Interviewer: The target is a bacterial arsenate reductase, an enzyme that converts arsenate to arsenite, and the binder is a nanobody. Both chains are numbered sequentially from their first residue.
Target sequence: MTLYGLPTCSLCAAALKAFAAADIAVTFRDIRADPLTAEEWAPLIHEFGSTLIDRKSPAYRSLSAFLRESDTDAQLLANPVLMARPVITDGTRFTLGWDAPQQAAWGL
Starting nanobody: EVQLVESGGGLVQAGGSLRLSCVASGIGASVNFMAWYRQPPGNERDWVATIIDDATNYADSVKGRFTVSRDNAKNTLYLQMNSLEPEDTATYYCWDFNNAIWGQGTLVTVSS

Co-folded model of the target and the binder:
């Protein structure tokens, strides 16, 4: 099971602590310091589409006109911090965010 | 408040070894949810390793050469670095997920 996020993201840290408290093993993937390949992005983009982009973020507001009109994959390859966080998956189930429904999806 | 202090950095020849320490101090300090990062000169901070309870993960570039461990009695996180290469030259930082803090860093220089 993998959590995609940033070490400085408070929801990512909350999720990691919740999984640890439940004795559920999870791998943390830092999407900026250990960037994803196009192949690794593909299943996340397939699942979430354009909702994977955090359009309210400072990173989104700073996009060039060219990148703003680009597809989701081009945007994430250029700037992975655009990804809404956390994204959690075991290869079959995928969740985005850390509200009560996402927590319940993982048995928390 | 929790503080992290790294130590053990220095100058080492290629092929050599170093062990870094990260001591956590203060009320609520622990080393259960930690990571090692490094920042090469003039570059962004790269991920090296993560330890979350008993689960460890390593960057591909350091697998088989670096080992993370901890001593809970001393609130100390370790990074054992073997078979060092010039590309390992960086300032090494520990990160505490629980308290959302970085250490001050310790410089490792690997000469050819």
């Amino acid at each position: 099971m993998t959590l995609y996020g940033l070490p400085t993201c408070s929801l990512c840290a909350a999720a990691l602590k919740a999984f640890a408290a439940a004795d559920i093993a999870v791998t943390f993937r830092d999407i900026r310091a250990d960037p994803l390949t196009a192949e690794e992005w593909a299943p996340l983009i397939h699942e979430f589409g354009s909702t994977l982009i955090d359009r309210k973020s400072p990173a989104y507001r700073s996009l060039s006109a060219f990148l703003r009109e680009s597809d989701t994959d081009a945007q994430l390859l250029a700037n992975p911090v655009l990804m809404a966080r956390p994204v959690i998956t075991d290869g079959t189930r995928f969740t985005l965010g850390w509200d009560a429904p996402q927590q319940a999806a993982w048995g928390l | 408040e929790v503080q992290l202090v790294e130590s053990g950095g220095g100058l080492v020849q290629a092929g050599g070894s170093l062990r870094l320490s990260c001591v956590a101090s203060g009320i609520g300090a622990s080393v259960n949810f930690m990571a090692w990062y490094r920042q090469p000169p003039g570059n962004e901070r790269d991920w090296v390793a993560t330890i979350i309870d008993d689960a460890t993960n390593y960057a591909d570039s350091v697998k088989g050469r670096f080992t993370v461990s901890r001593d809970n009695a001393k609130n100390t996180l370790y990074l054992q670095m073997n078979s060092l290469e010039p590309e390992d030259t960086a300032t090494y930082y520990c990160w505490d997920f629980n308290n959302a803090i970085w250490g001050q860093g310790t410089l490792v220089t690997v000469s050819s």
How does the starting design sit?

Designer: It leans on the target with all three CDR loops and part of its framework. In CDR3, Phe97 packs against the target's Pro7, Leu16 and Phe28, while Trp95 covers Pro7 and Thr8. In CDR1, Phe33 rests on Lys17 and Ala20 of a target helix. In CDR2, Ile52 meets Leu16 and Asn57 meets Thr27. From the framework, Tyr37 hydrogen-bonds to the target's Asp30 and also packs on Ala33, and Trp47 lies on Ala33 and Asp34. All of this, structures and binding effects alike, is computed, not measured, and whether any of these designs really binds is unknown.

Interviewer: The first mutation is F97G. It removes the CDR3 side chain that sits on the target's Pro7, Leu16 and Phe28. Better, worse or a tie?

Designer: Worse, by a large predicted margin, so the starting design remains the incumbent. The model finds no placement it trusts for this variant. Glycine has no side chain to fill the space between those three target residues, which is the likely reason.

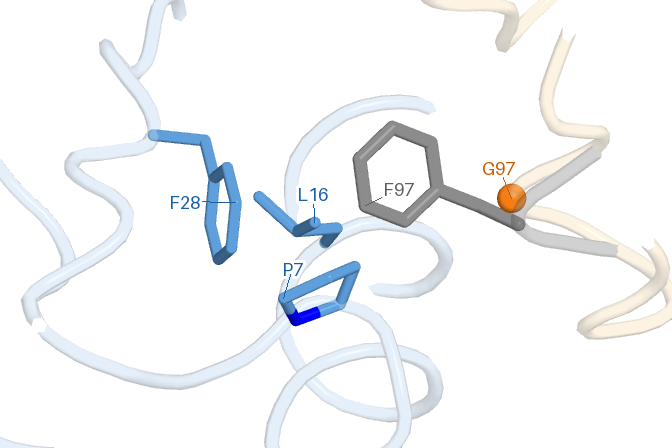
F97G laid onto the earlier design's pose, with the old side chain in gray, the new residue in orange and the target's Pro7, Leu16 and Phe28 in blue. Only one of the repeated predictions is pictured each time, with dashes for its possible hydrogen bonds; a bond that most other predictions lack is treated as absent in the text.

Interviewer: Next is F33I in CDR1, where the phenylalanine packs on the target's Lys17 and Ala20. Does binding to the target drop?

Designer: No, it climbs, and the predicted gain is large. F33I is carried forward as the new incumbent. Ile33 packs on the same two target residues, while Ile52 nearby loses its firm packing on Leu16. A smaller aliphatic side chain may suit this patch better, but the contacts alone don't explain so big a gain.

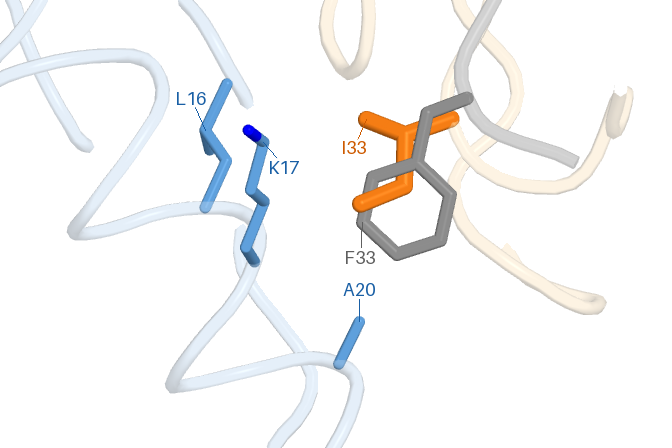
F33I, with the target's Leu16, Lys17 and Ala20.

Interviewer: On that incumbent, A100P changes a CDR3 residue with no steady contact to the target. Does it strengthen the hold?

Designer: No, predicted binding gets much weaker, and the incumbent stays. No reliable pose emerges. Ala100 had no contact to lose, so the cause is probably indirect: proline is rigid and may disturb the shape of CDR3.

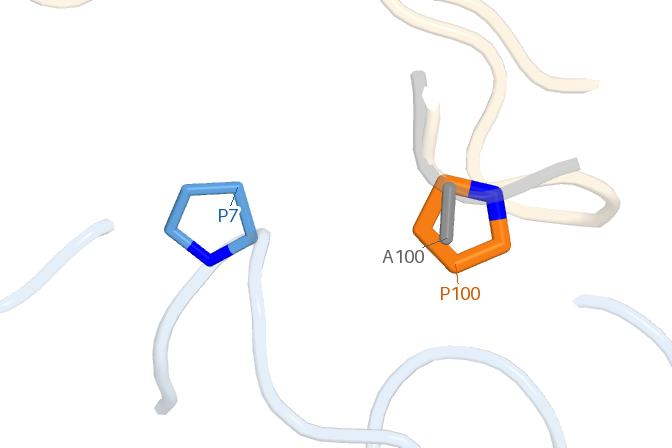
A100P, with the target's Pro7.

Interviewer: Back to position 97 with F97I. The phenylalanine still packs on the target's Pro7, Leu16 and Phe28. Does isoleucine compromise binding?

Designer: Yes, the model expects binding to be badly compromised, and the incumbent is unchanged. The variant has no dependable pose. Isoleucine is greasy too, so hydrophobicity alone doesn't seem to be enough; the flat aromatic ring probably matters.

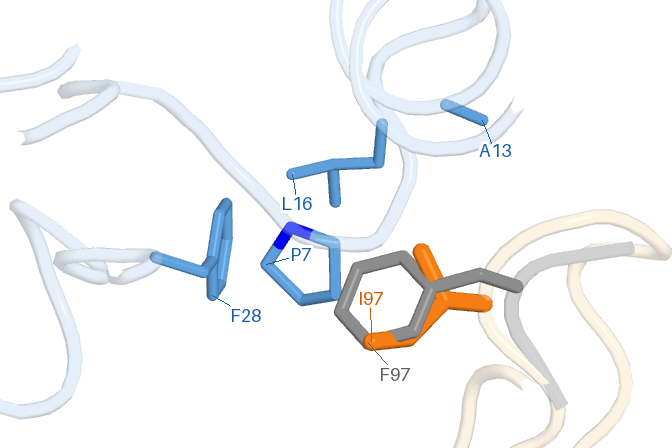
F97I laid onto the earlier design's pose, with the target's Pro7, Ala13, Leu16 and Phe28.

Interviewer: I33W puts a large aromatic where the incumbent's Ile33 packs on the target's Lys17 and Ala20. Is binding better after it, or not?

Designer: Not. It's predicted to be far worse, and Ile33 stays. The model can't place this variant with confidence. Tryptophan is much bulkier than isoleucine and is probably too large for the space beside the helix.

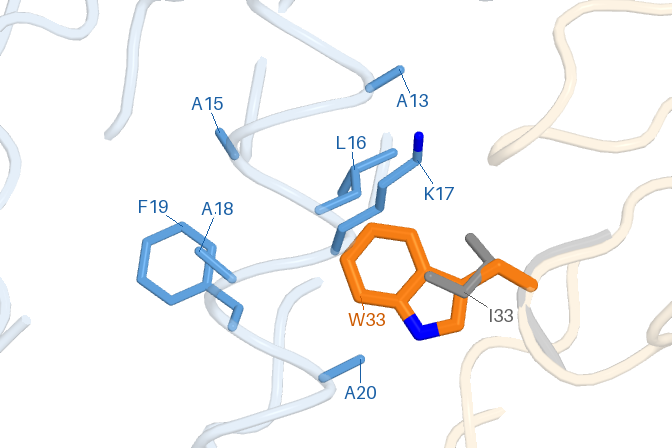
I33W laid onto the earlier design's pose, with the target's Ala13, Ala15, Leu16, Lys17, Ala18, Phe19 and Ala20.

Interviewer: N98F is in CDR3. Asn98 packs on the target's Lys17 and also hydrogen-bonds to it through the nanobody's own backbone. How do you tag the variant?

Designer: Worse, again by a wide computed margin, so the incumbent holds. No convincing pose comes back. Phenylalanine is bulkier than asparagine and not polar, and it probably crowds a spot where the loop has to come close to Lys17.

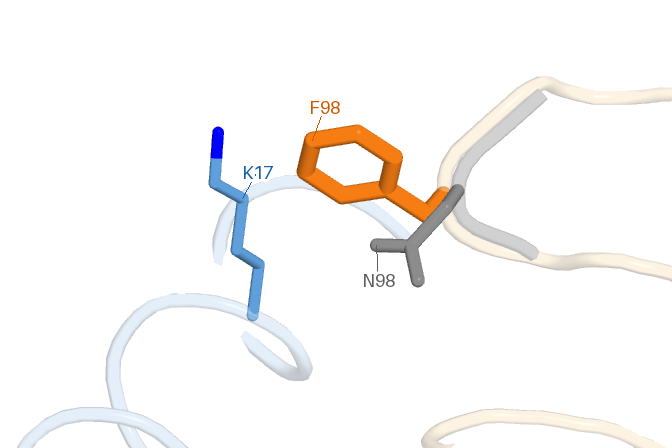
N98F, with the target's Lys17.

Interviewer: I52F is in CDR2. In the incumbent, Ile52 has only light contact with the target's Leu16, Ala20 and Val26. Does binding drop?

Designer: Yes, it drops sharply in the prediction, and Ile52 is kept. The pose can't be trusted. Light contact might suggest room to grow, but the larger ring probably doesn't fit between the loop and the target.

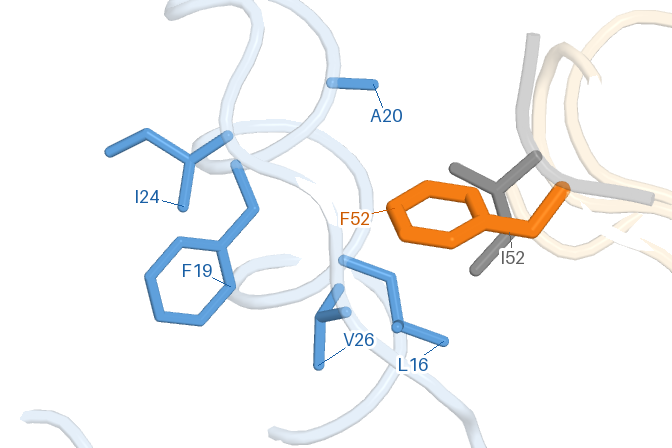
I52F, with the target's Leu16, Phe19, Ala20, Ile24 and Val26.

Interviewer: N98W returns to the residue that packs on the target's Lys17 and bonds to it through its backbone. Does tryptophan strengthen the hold?

Designer: No, binding gets much weaker by the model's estimate, and the incumbent stands. Trp98 still packs on Lys17, but the backbone hydrogen bond is gone. The bulky side chain probably keeps the loop from making that bond.

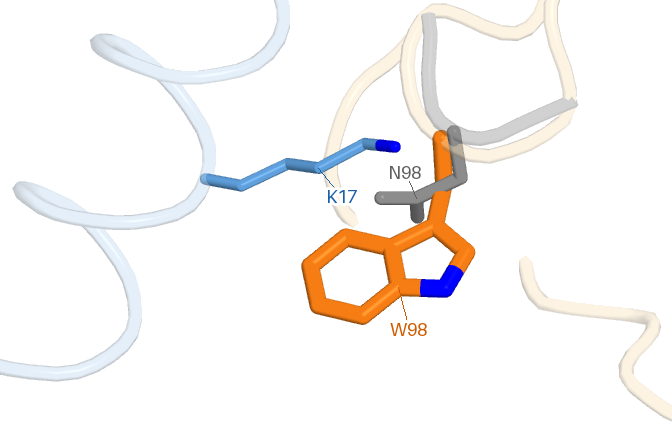
N98W, with the target's Lys17.

Interviewer: F97W keeps an aromatic ring over the target's Pro7, Leu16 and Phe28, but a larger one. Does it compromise binding?

Designer: Yes, severely, according to the prediction, so Phe97 remains in the incumbent. The modelled complex has no credible pose. The ring system is aromatic but probably too big for this pocket.

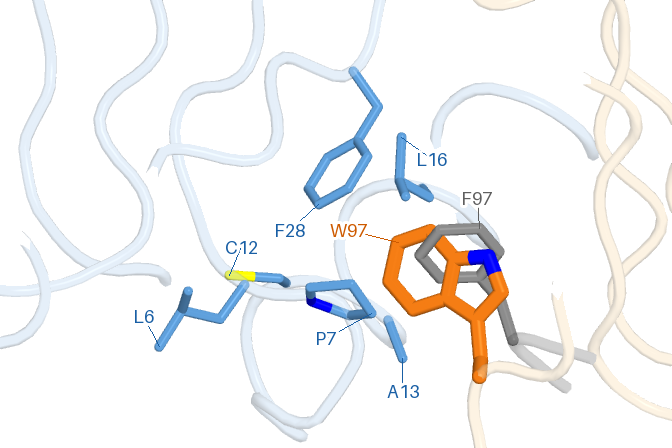
F97W, with the target's Leu6, Pro7, Cys12, Ala13, Leu16 and Phe28.

Interviewer: W95L trims another CDR3 side chain, the tryptophan covering the target's Pro7 and Thr8. Is binding better, or not?

Designer: Not. It's predicted to be worse, plainly though not drastically, and the incumbent is kept. Leu95 still packs on Pro7 but no longer on Thr8. The smaller side chain probably covers too little of that loop.

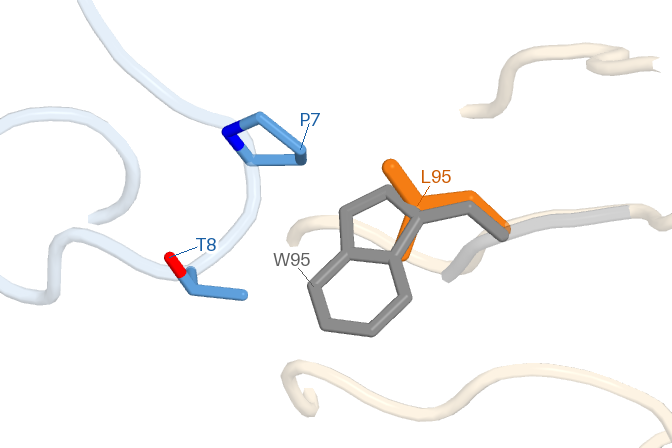
W95L, with the target's Pro7 and Thr8.

Interviewer: F97N swaps the ring on the target's Pro7, Leu16 and Phe28 for a small polar side chain. Better, worse or a tie?

Designer: Worse, and by a lot in the computed ranking, so nothing is carried forward. The model settles on no firm pose. A polar amide is likely a poor partner for such a greasy surface.

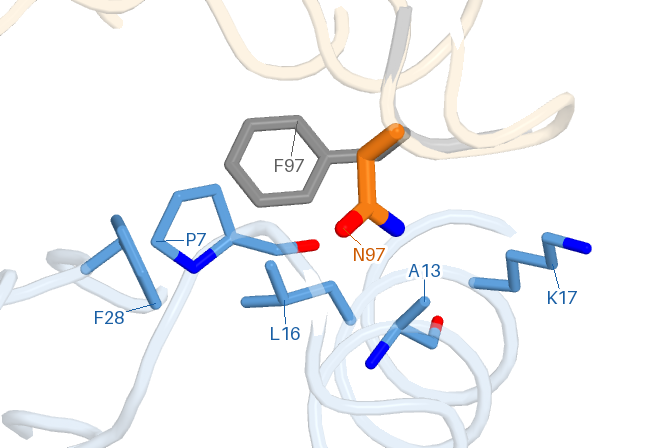
F97N laid onto the earlier design's pose, with the target's Pro7, Ala13, Leu16, Lys17 and Phe28.

Interviewer: V31L is in CDR1, where Val31 makes no steady contact with the target. Does binding drop?

Designer: No, it climbs, with another large predicted gain. V31L joins F33I in the new incumbent. Leu31 doesn't touch the target steadily either, though neighboring Ile33 now packs on Leu16 as well as Lys17 and Ala20. The slightly larger side chain may support the loop from behind, but the contacts don't establish that.

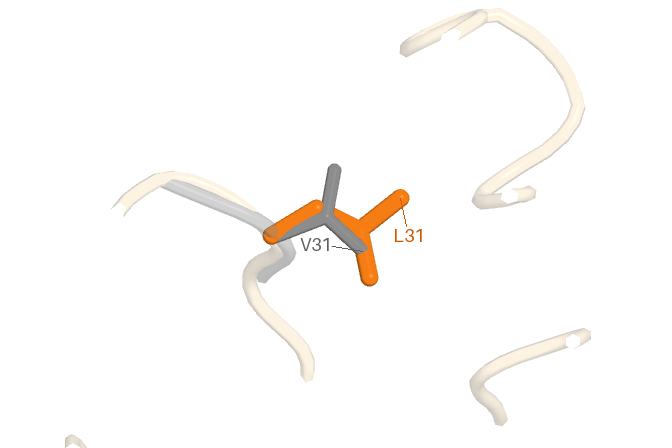
V31L, a position with no target residue close enough to be drawn.

Interviewer: On this incumbent, F97H puts a polar ring where phenylalanine packs on the target's Pro7, Leu16 and Phe28. Does it strengthen the hold?

Designer: No, predicted binding becomes far weaker, and the incumbent stays. The nanobody adopts a different pose. His97 packs on Pro7 and Arg32 and hydrogen-bonds to Asp30, while its backbone bonds to Arg32. The contacts with Leu16 and Phe28 are lost, and the new polar ones don't seem to make up for them.

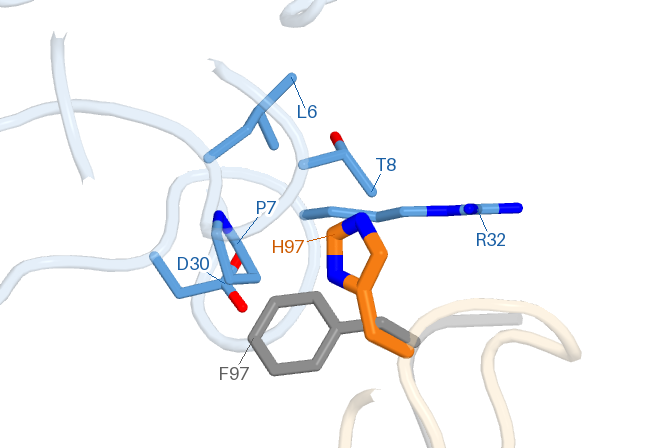
F97H in its own pose, with the old binder laid onto it and the target's Leu6, Pro7, Thr8, Asp30 and Arg32.

Interviewer: F97L tries a flexible aliphatic against the same three target residues, Pro7, Leu16 and Phe28. Does it compromise binding?

Designer: Yes, heavily, the model predicts, and Phe97 is retained. Again there's no pose to rely on. Like isoleucine, leucine is hydrophobic but has no ring, which fits the idea that this site needs an aromatic.

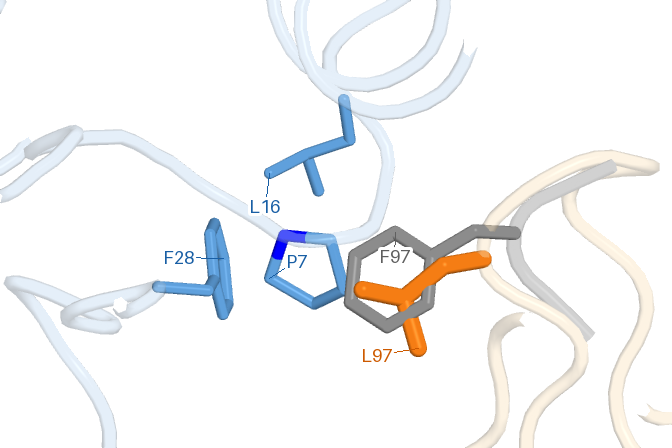
F97L laid onto the earlier design's pose, with the target's Pro7, Leu16 and Phe28.

Interviewer: I33N makes CDR1 polar where Ile33 packs on the target's Leu16, Lys17 and Ala20. Is binding better, or not?

Designer: Not. It's much worse in the prediction, so the incumbent is unchanged. The variant can't be placed reliably. Asparagine probably gives up the greasy contact that Leu16 and Ala20 favor.

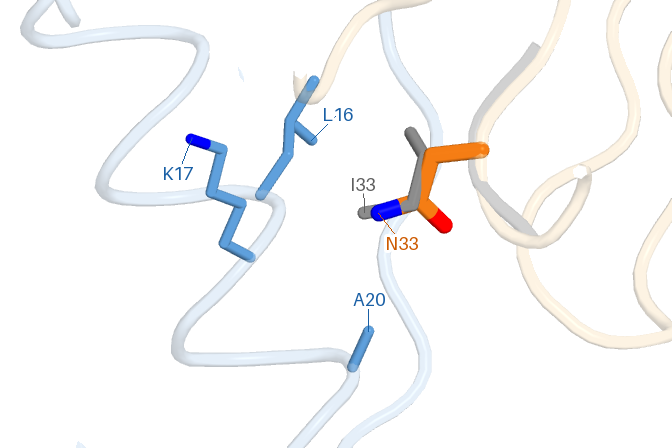
I33N laid onto the earlier design's pose, with the target's Leu16, Lys17 and Ala20.

Interviewer: N98K brings a positive charge to the residue that packs on, and backbone-bonds to, the target's Lys17. How do you tag it?

Designer: Worse, with a large predicted loss, and Asn98 stays. No trustworthy pose is found. Two lysines side by side probably repel each other.

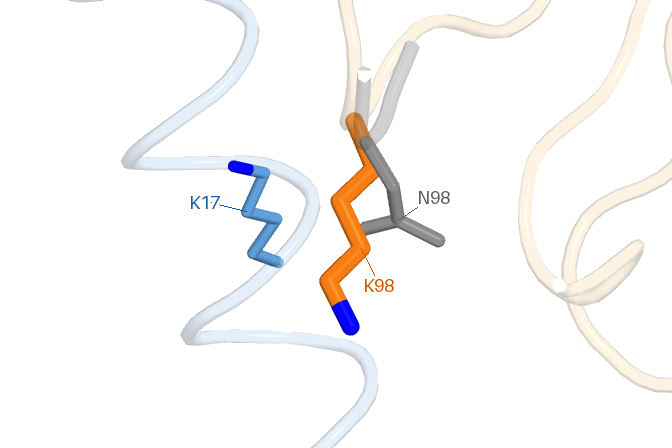
N98K laid onto the earlier design's pose, with the target's Lys17.

Interviewer: I33Y puts an aromatic with a hydroxyl against the target's Leu16, Lys17 and Ala20. Does binding drop?

Designer: Yes, it drops steeply by the model's reckoning, and Ile33 is kept. The prediction offers no secure pose. Tyrosine is both larger and more polar than isoleucine, and either could be the problem.

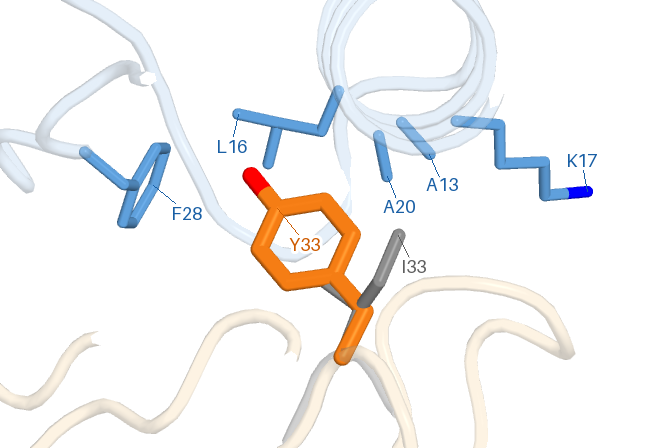
I33Y laid onto the earlier design's pose, with the target's Ala13, Leu16, Lys17, Ala20 and Phe28.

Interviewer: N57Q lengthens a CDR2 side chain that only grazes the target's Thr27. Does it strengthen the hold?

Designer: No, predicted binding stays roughly where it was, so the incumbent isn't replaced. Gln57 does pack on Thr27, and its side chain hydrogen-bonds to the backbone of the target's Phe28. Holding a longer, flexible side chain in place may cancel what those contacts add.

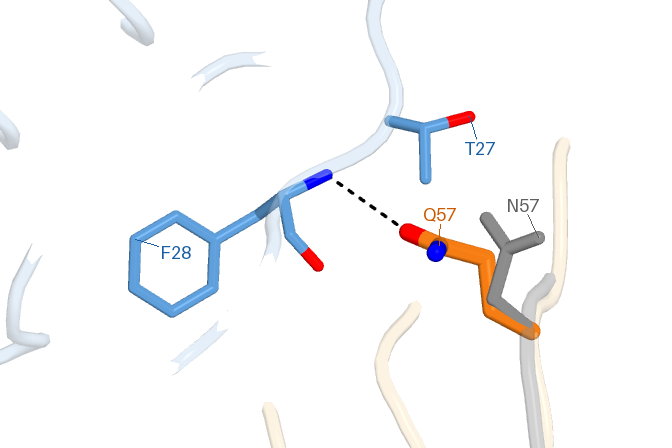
N57Q, with the target's Thr27 and Phe28.

Interviewer: F97Y adds just a hydroxyl to the ring on the target's Pro7, Leu16 and Phe28. Does it compromise binding?

Designer: Yes, the predicted loss is large, and the incumbent stands. The pose shifts to a different one. Tyr97 packs on Pro7, Phe28 and Asp30, and its backbone bonds to Arg32, but Leu16 is lost. The added polar group probably doesn't suit the greasy site.

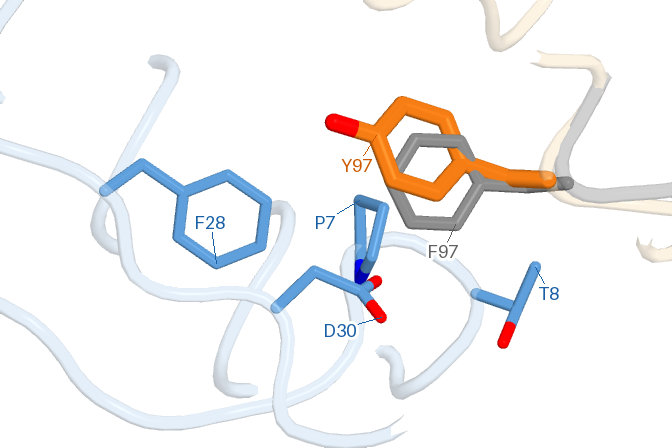
F97Y in its own pose, with the old binder laid onto it and the target's Pro7, Thr8, Phe28 and Asp30.

Interviewer: Which design is the overall best?

Designer: The starting nanobody with two mutations, F33I and V31L. It's predicted to be far better than the start, with a confident modelled interface.
Final design: EVQLVESGGGLVQAGGSLRLSCVASGIGASLNIMAWYRQPPGNERDWVATIIDDATNYADSVKGRFTVSRDNAKNTLYLQMNSLEPEDTATYYCWDFNNAIWGQGTLVTVSS

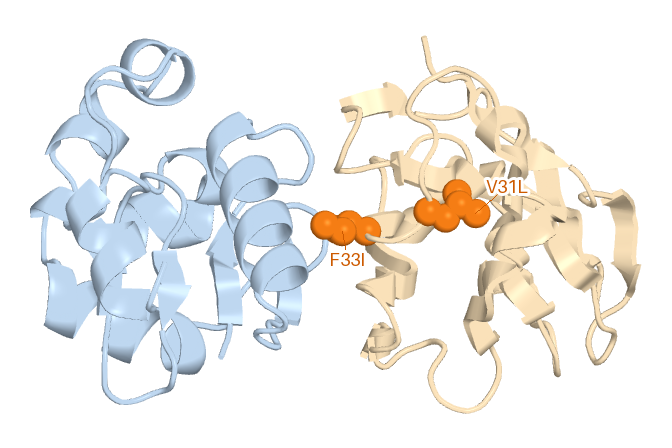
The whole final complex, with the target in pale blue, the nanobody in pale orange and the side chains that differ from the start as orange spheres.

Interviewer: So what does this target want from a binder?

Designer: Above all, the predictions favor phenylalanine at 97, against the target's Pro7, Leu16 and Phe28. Smaller, aliphatic, polar and larger aromatic replacements all lose heavily there, and even tyrosine does.

At 33, beside the target's helix, they favor a mid-sized aliphatic. Isoleucine beats phenylalanine, while tryptophan, tyrosine and asparagine fail. At 98, asparagine lets the loop bond to Lys17 through its backbone; avoid bulky aromatics or a positive charge there. Keep a broad aromatic at 95 over Pro7 and Thr8, and don't enlarge Ile52 to phenylalanine.

Some positions matter without touching the target. Leucine at 31 helps for reasons the contacts don't show, and proline at 100 is best avoided. Position 57 is tolerant, at least of glutamine.

The framework contributes too, though no variant tests it. Tyr37 hydrogen-bonds to the target's Asp30, Glu44 forms a salt bridge with Arg32, and Trp47 packs on Ala33 and Asp34. One possible weak spot, also untested, is the nanobody's Asp53, which sits near the target's Asp23 with the same negative charge.